Substitutions in a minibinder against a Mucorales ribosomal protein/NADH dehydrogenase domain-containing protein

The target was a ribosomal protein/NADH dehydrogenase domain-containing protein from Mucorales.

Target sequence: MSLRTLKSTKEILQQLKSGSGAAQLPSNISKIALTFALKGKNESASARHFLNENLPRIQYNNPQVEYEVNKVADANIKPTVTLHFRNGASKTLDIARVKSSTICDQIFAN

Starting binder sequence: DKEIDEAFARLEKDPELGRLGMKFIKEVMRHFGVPVSPSVTSLDELKREVEKMSKKKRGILMSSLKRFLRENAHQ

Predicted structure:
Amino acid sequence: MSLRTLKSTKEILQQLKSGSGAAQLPSNISKIALTFALKGKNESASARHFLNENLPRIQYNNPQVEYEVNKVADANIKPTVTLHFRNGASKTLDIARVKSSTICDQIFAN
Amino acid sequence: DKEIDEAFARLEKDPELGRLGMKFIKEVMRHFGVPVSPSVTSLDELKREVEKMSKKKRGILMSSLKRFLRENAHQ
């Protein structure tokens, strides 16, 4: 009898191909930058969850977009997502205490 | 990259995880248009192929690989 069960490659790839974030980004987005404090239990918890759960799905399905993750030691930094558009404009979202699903919805609504 | 070294060390330490991890990495690389030659059969060879990838694609691969390792952390 096996002492452990490993998830198959197909099973894990399916998790990347479906769920929140597994969609094509608006075509006008060229870069997504995430900034959050390494410390700060309440302010950055949703940013960490977004990083761990949603962003890999976005990245897997949108490899043409540039990604930047800035983990900052200063606990006073407010967590943000910055969207860079092809026309050179940018938009910064305050994500402190914002649910990770809502972060995804805001990114995809552009 | 220290994260790449740590990930491959975990794969080398556990032959069953390593076999699945090698398959996973190859599938992700194919998805990104960087197919791995069938002649690549060892983790050391595969690591070198990963290190040749652009920084952008390596970062995306590592995000996916960390999820693979997290999902298989129950040993």

All structures and binding effects described here were predicted by computation, and none was measured experimentally.

The first mutant, F24L with N72G, underperformed the starting design in silico. Phe24, in binder helix 2, had rested against target Thr9, Ile12 and Leu13, while Asn72, in helix 4, had hydrogen-bonded to the backbone of target Lys7. Both replacements were smaller and may have weakened these contacts, but no reliable bound structure emerged.

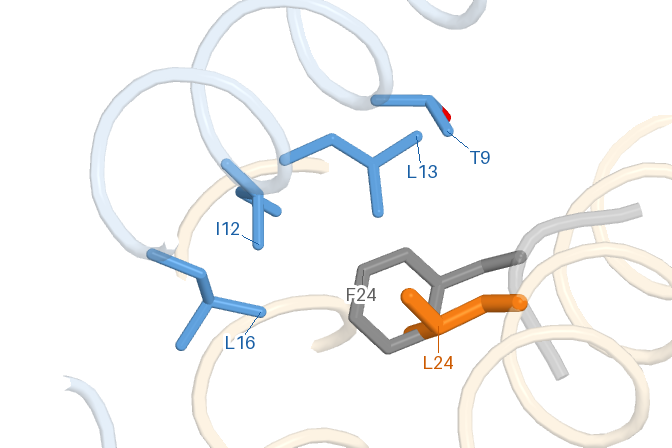
F24L beside target Thr9, Ile12 and Leu13, with the old side chain in gray, the new one in orange and target residues in blue. In every panel, a dashed line is a polar contact in that particular model; the discussion ignores those that don't recur across predictions.

K23I with F68N was computed to be unfavorable. Binder Lys23 had touched target Thr9, and Phe68 in helix 4 had covered target Ile12. The mutant could not be placed with confidence, although a polar asparagine would plausibly be a poor partner for isoleucine.

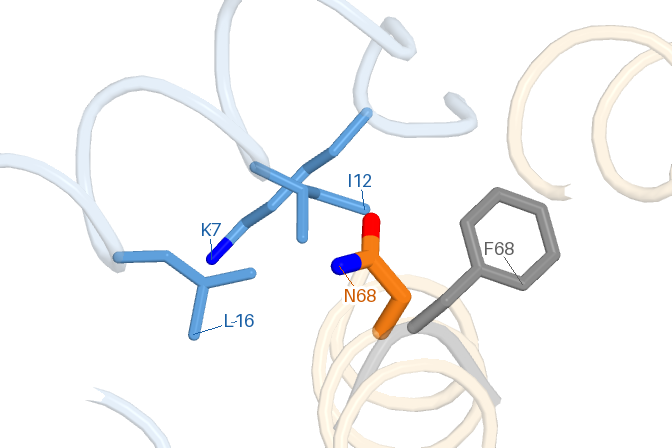
F68N overlaid on the earlier pose, near target Lys7, Ile12 and Leu16.

The helix 2 pair E27M and H31Y was expected to hurt. Binder Glu27 had lain against target Thr9 and Leu13, and binder His31 had contacted target Tyr60 and hydrogen-bonded to its backbone. The new binding geometry was uncertain, leaving the cause unresolved.

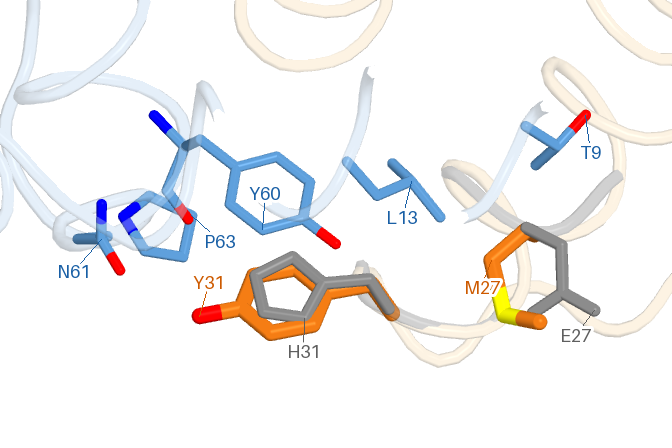
H31Y and E27M overlaid on the earlier pose, near target Thr9, Leu13 and Tyr60.

Combining D14G with E27K gave a mutant that underperformed in silico. Glycine removed the binder loop carboxylate that had formed a salt bridge with target Arg4, and lysine reversed a charge beside target Thr9 and Leu13. Losing negative charge may have been costly near this basic stretch of the target, but there was no dependable model to check.

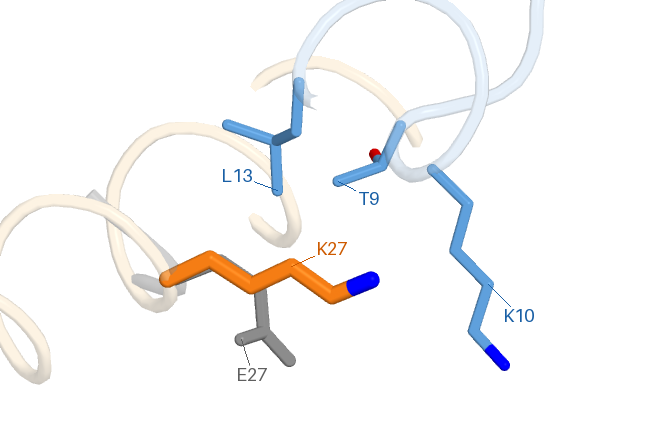
E27K overlaid on the earlier pose, near target Thr9, Lys10 and Leu13.

K23E with H31E outperformed the starting design in silico by a wide margin and became the working design. Binder Glu31 replaced the histidine's contacts with a salt bridge to target Lys17 and a hydrogen bond to target Tyr60, while binder Glu23 only grazed target Thr9. Binder Ile60 shifted from target Gln59 to Tyr60, and hydrogen bonds to target Thr9 and Gln64 were lost. Better charge complementarity was a plausible explanation, though neither substitution was tested alone.

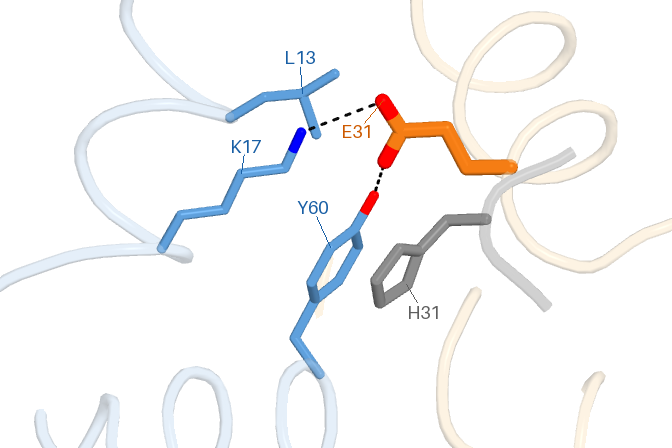
H31E with target Leu13, Lys17 and Tyr60.

E16D with I60M was computed to be strongly unfavorable. Binder Glu16 had paired with target Arg4 and touched Leu6, while Ile60 in helix 4 had sat against target Tyr60 and Pro63. The substitutions preserved charge and hydrophobicity, so reach or shape may have mattered, but the mutant's placement was unreliable.

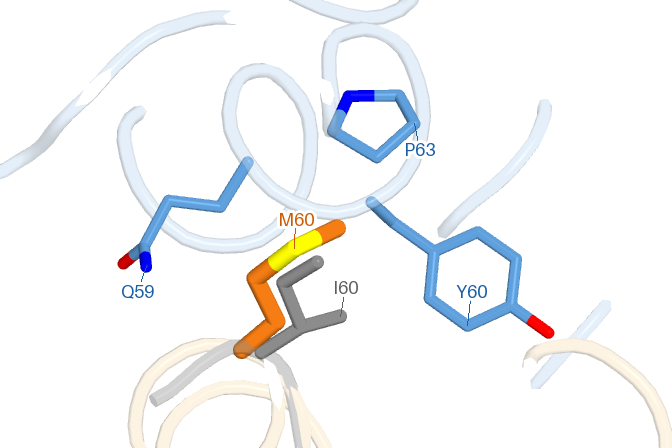
I60M overlaid on the earlier pose, near target Gln59, Tyr60 and Pro63.

F24T with Q75K was expected to hurt substantially. Binder Phe24 had spanned target Thr9, Ile12 and Leu13, and the binder's terminal Gln75 had lain along target Arg4, Thr5 and Leu6. No trustworthy complex resulted. Threonine may have been too small for the hydrophobic patch, or lysine may have been repelled by Arg4.

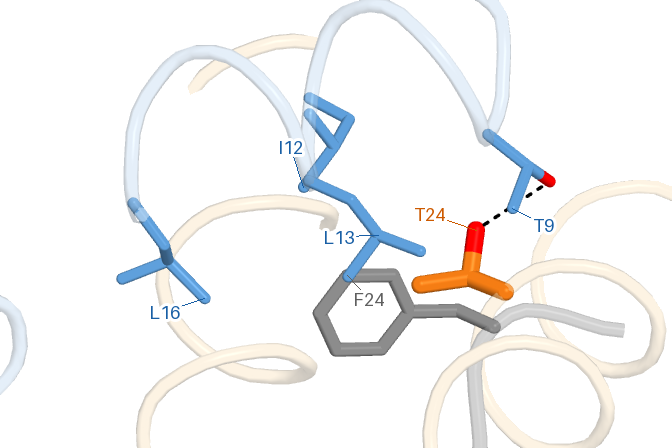
F24T with target Thr9, Ile12, Leu13 and Leu16.

The mutant carrying L20Y and Q75S underperformed the working design in silico. Tyr20 in helix 2 kept the leucine's contact with target Leu6 and also reached Lys7. However, binder Ser75 made no lasting contact, and binder Glu71 lost touch with target Ile12. These losses may have outweighed anything the ring added.

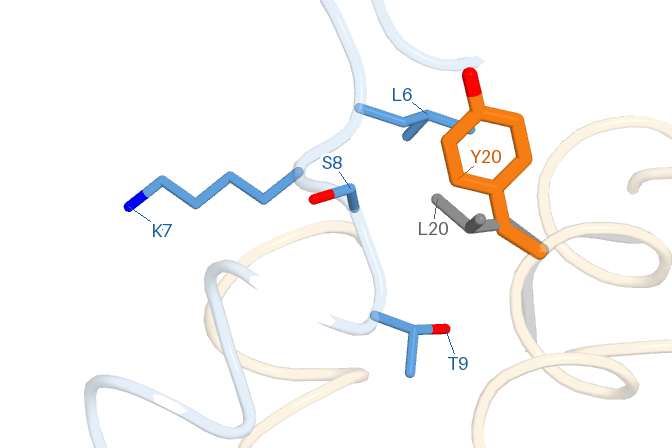
L20Y with target Leu6, Lys7, Ser8 and Thr9.

Together, E27T and E31Y were computed to be highly unfavorable. Binder Glu27 had contacted target Thr9 and Leu13, and binder Glu31 had engaged target Lys17 and Tyr60. The new contacts could not be established, but removing both carboxylates may have weakened attraction to this lysine-bearing region.

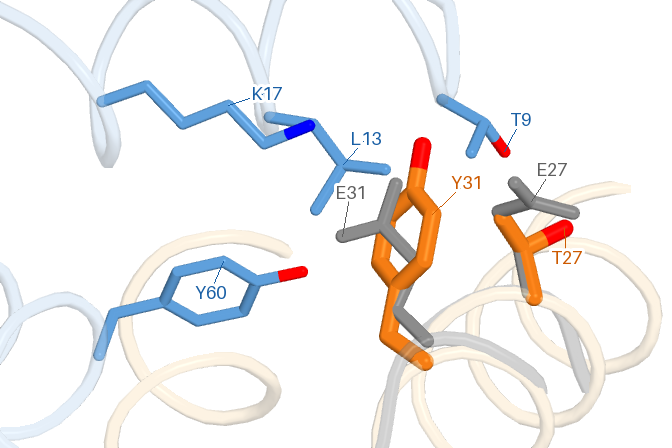
E31Y and E27T overlaid on the earlier pose, near target Leu13, Lys17 and Tyr60.

E31H with E71Q was expected to help, and both were carried forward. The restored binder His31 gave up the salt bridge to target Lys17 and regained its bond to the Tyr60 backbone. In helix 4, Gln71 hydrogen-bonded to target Lys7 in place of a salt bridge and no longer touched Ile12. Among other shifts, binder Leu17 reached target Leu6 and binder Phe24 reached target Leu16. Glu31 was therefore dispensable here, which suggested that the retained K23E had contributed to the earlier gain.

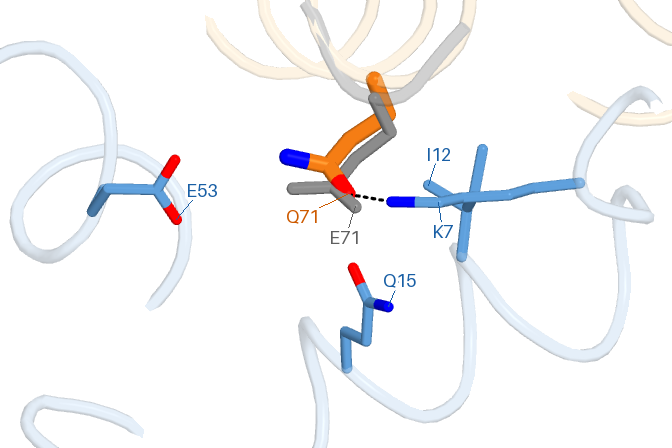
E71Q with target Lys7, Ile12, Gln15 and Glu53.

F32P with R67L markedly underperformed the new working design in silico. Binder Pro32 lost the phenylalanine's contacts with target Tyr60 and Pro63, and may have distorted the end of helix 2. In helix 4, Arg67 had hydrogen-bonded to target Gln15, touched Pro56 and formed a salt bridge with Glu53, whereas leucine reached only target Leu16. Contacts gained elsewhere evidently did not compensate.

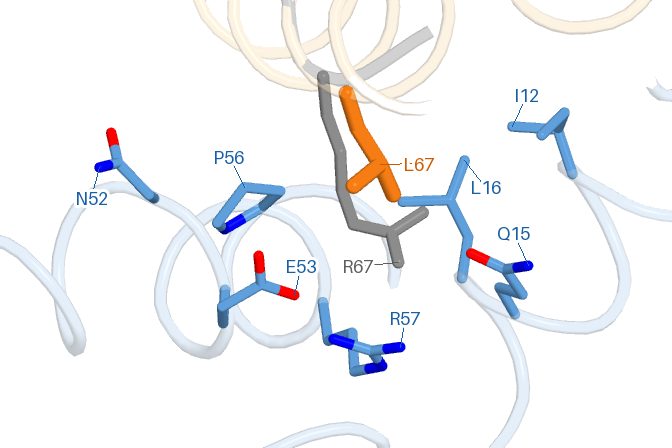
R67L with target Gln15, Leu16, Glu53 and Pro56.

Pairing F32Y with R67G was expected to hurt severely. Binder Tyr32 still met target Tyr60 and Pro63, but binder Gly67 had no stable partner, and the binder's Val28, Lys56 and Ile60 also lost contacts. Glycine probably left a gap and loosened helix 4, although the tyrosine could have shared responsibility.

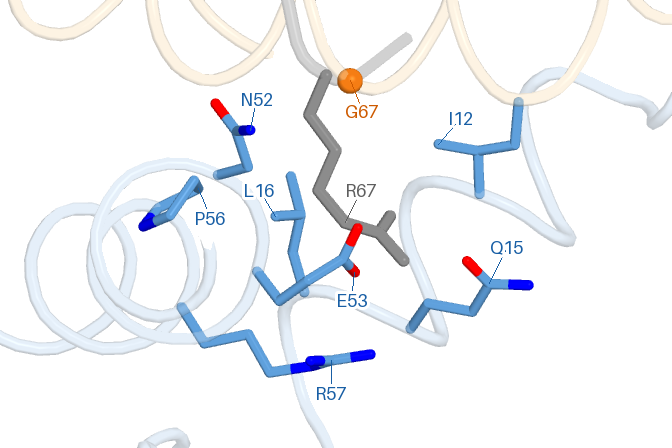
R67G with target Gln15, Glu53, Pro56 and Arg57.

F32Q with K66L was computed to be roughly neutral and was not retained. Binder Gln32 lost contact with target Tyr60 and Pro63, while Leu66 in helix 4 removed a positive charge near target Lys71 without forming a lasting contact. Either the lost packing and the relieved repulsion offset each other, or neither mattered much.

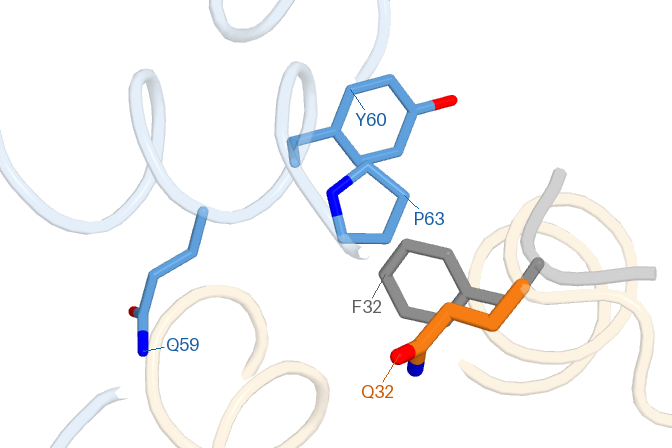
F32Q with target Gln59, Tyr60 and Pro63.

The neighboring substitutions H31F and F32Y greatly underperformed in silico. Binder Phe31 stayed against target Tyr60 but could not make the histidine's hydrogen bond to its backbone. Binder Tyr32 made such a bond instead, and binder Ile60 lost contact with target Tyr67. These modest changes did not readily explain so large a decline.

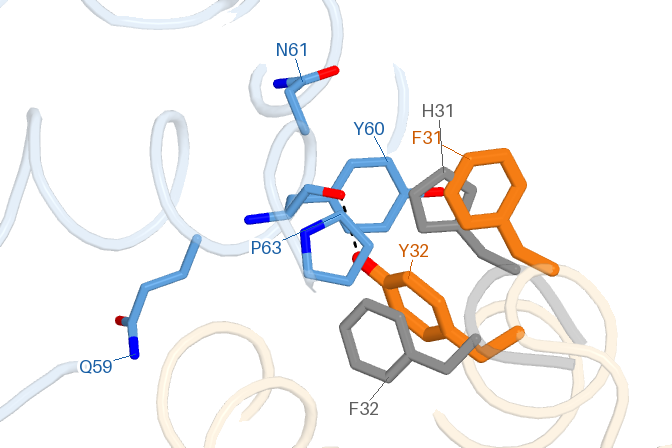
F32Y and H31F with target Gln59, Tyr60, Asn61 and Pro63.

L20W with E23T was computed to be very unfavorable. Binder Leu20 had nestled against target Leu6, and both its backbone and binder Glu23 had hydrogen-bonded to target Thr9. The mutant had no well-defined binding mode, so crowding by tryptophan and loss of the negative charge remained only possible causes.

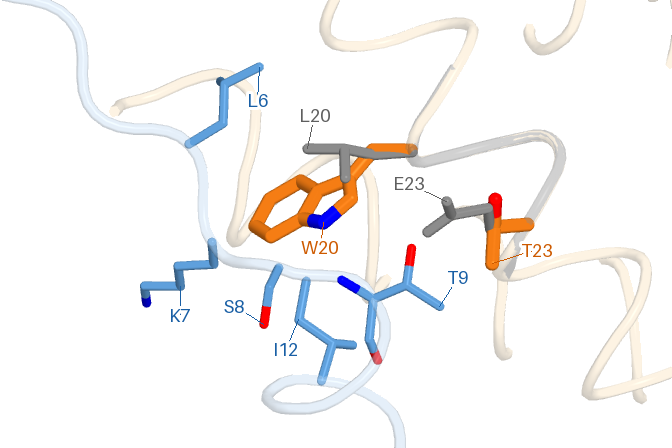
L20W and E23T overlaid on the earlier pose, near target Leu6, Lys7 and Thr9.

F32L with R67F outperformed the working design in silico and replaced it. Binder Phe67 gave up the arginine's bonds to target Gln15 and Glu53 but spread across target Ile12, Gln15, Leu16, Pro56 and Arg57. Binder Leu32 kept contact with target Pro63 but not Tyr60, and binder Gln71 reached target Ile12. The ring probably filled this largely nonpolar surface better than leucine had, while removing the arginine's repulsion with target Arg57, though its effect was not isolated from that of F32L.

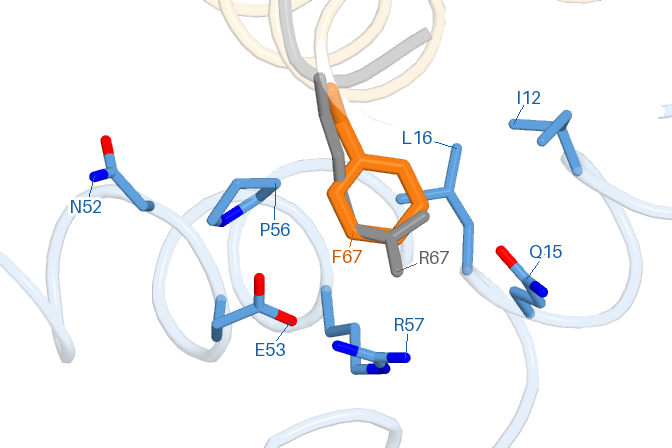
R67F with target Ile12, Gln15, Leu16, Pro56 and Arg57.

E23D with N72S was expected to make little difference and was not kept. Binder Asp23 still touched target Thr9, without the hydrogen bond. Binder Ser72 lost the bond to the backbone of target Lys7 and only brushed Leu6 and Ile12. Neither bond seemed essential, and charge may have mattered more than length at position 23.

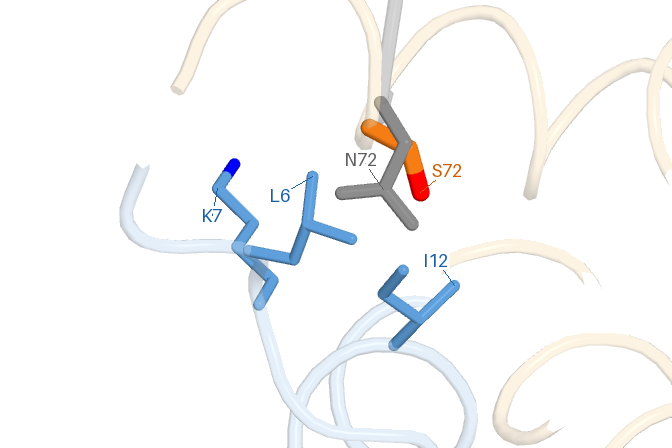
N72S with target Leu6, Lys7 and Ile12.

E16Q with Q71R performed about as well in silico as the working design, which stayed unchanged. Binder Gln16 kept contact with target Leu6 but lost the salt bridge to Arg4. Binder Arg71 gained a hydrogen bond to target Gln15 and a salt bridge to Glu53, yet approached the like-charged target Arg57. The gains and costs may have canceled.

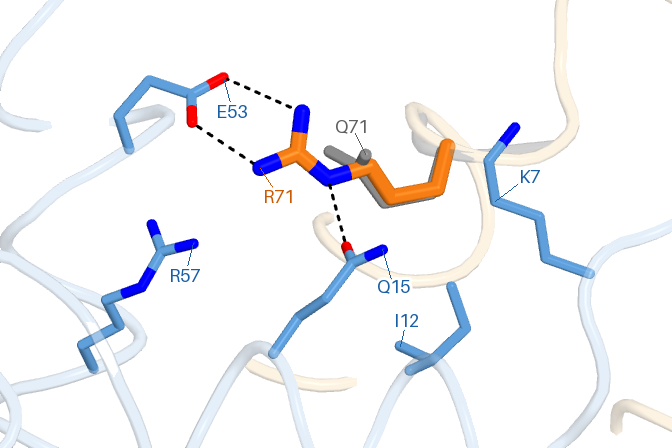
Q71R with target Lys7, Gln15, Glu53 and Arg57.

D14H with F68M was computed to be about neutral and was not adopted. Binder His14 lost the aspartate's salt bridge to target Arg4, while binder Met68 preserved the contact with target Ile12. Unlike the earlier asparagine, methionine kept this position hydrophobic, which may have been sufficient.

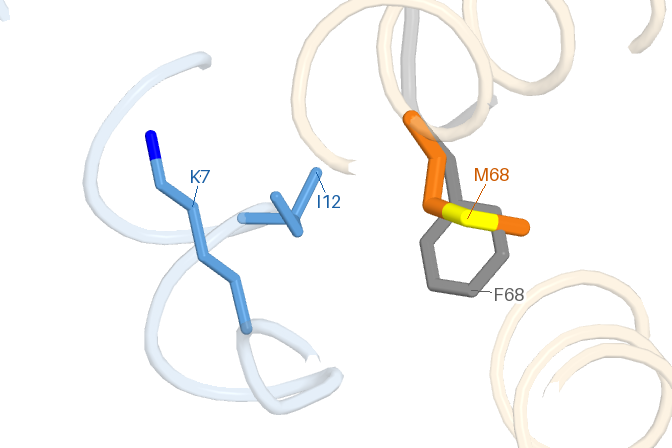
F68M with target Lys7 and Ile12.

The best design overall carried K23E, F32L, R67F and E71Q. It far outperformed the start in silico, and its interface was predicted with confidence.

Final binder sequence: DKEIDEAFARLEKDPELGRLGMEFIKEVMRHLGVPVSPSVTSLDELKREVEKMSKKKRGILMSSLKFFLRQNAHQ

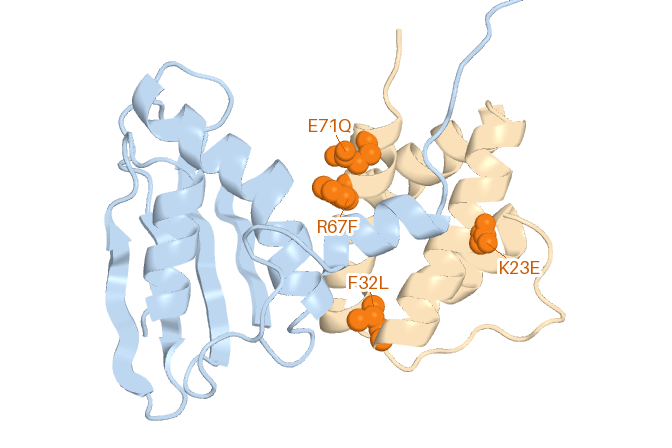
The final complex, with the target in pale blue, the binder in pale orange and side chains that differ from the start as orange spheres.

Overall, the predictions favored a binder whose helices 2 and 4 covered target Leu6, Ile12, Leu13, Leu16 and Pro56 with hydrophobic side chains: leucine at binder position 20, phenylalanine at 24 and 67, and phenylalanine or methionine at 68. Binder Val28, His31, Leu32 and Ile60 covered the region around target Tyr60 and Pro63, with histidine also bonding to the target backbone. At the edges, the predictions favored acidic residues at binder positions 23 and 27, and glutamine or arginine at 71 beside target Lys7. Either salt bridge to target Arg4 could be lost in a mutant without a net predicted cost.

Because substitutions came in pairs, these individual preferences remained inferences. The disfavored mutants included those with a bulky aromatic at binder position 20, a smaller residue at 24, a non-acidic residue at 27, phenylalanine or tyrosine at 31, proline or tyrosine at 32, methionine at 60, leucine or glycine at 67, or asparagine at 68.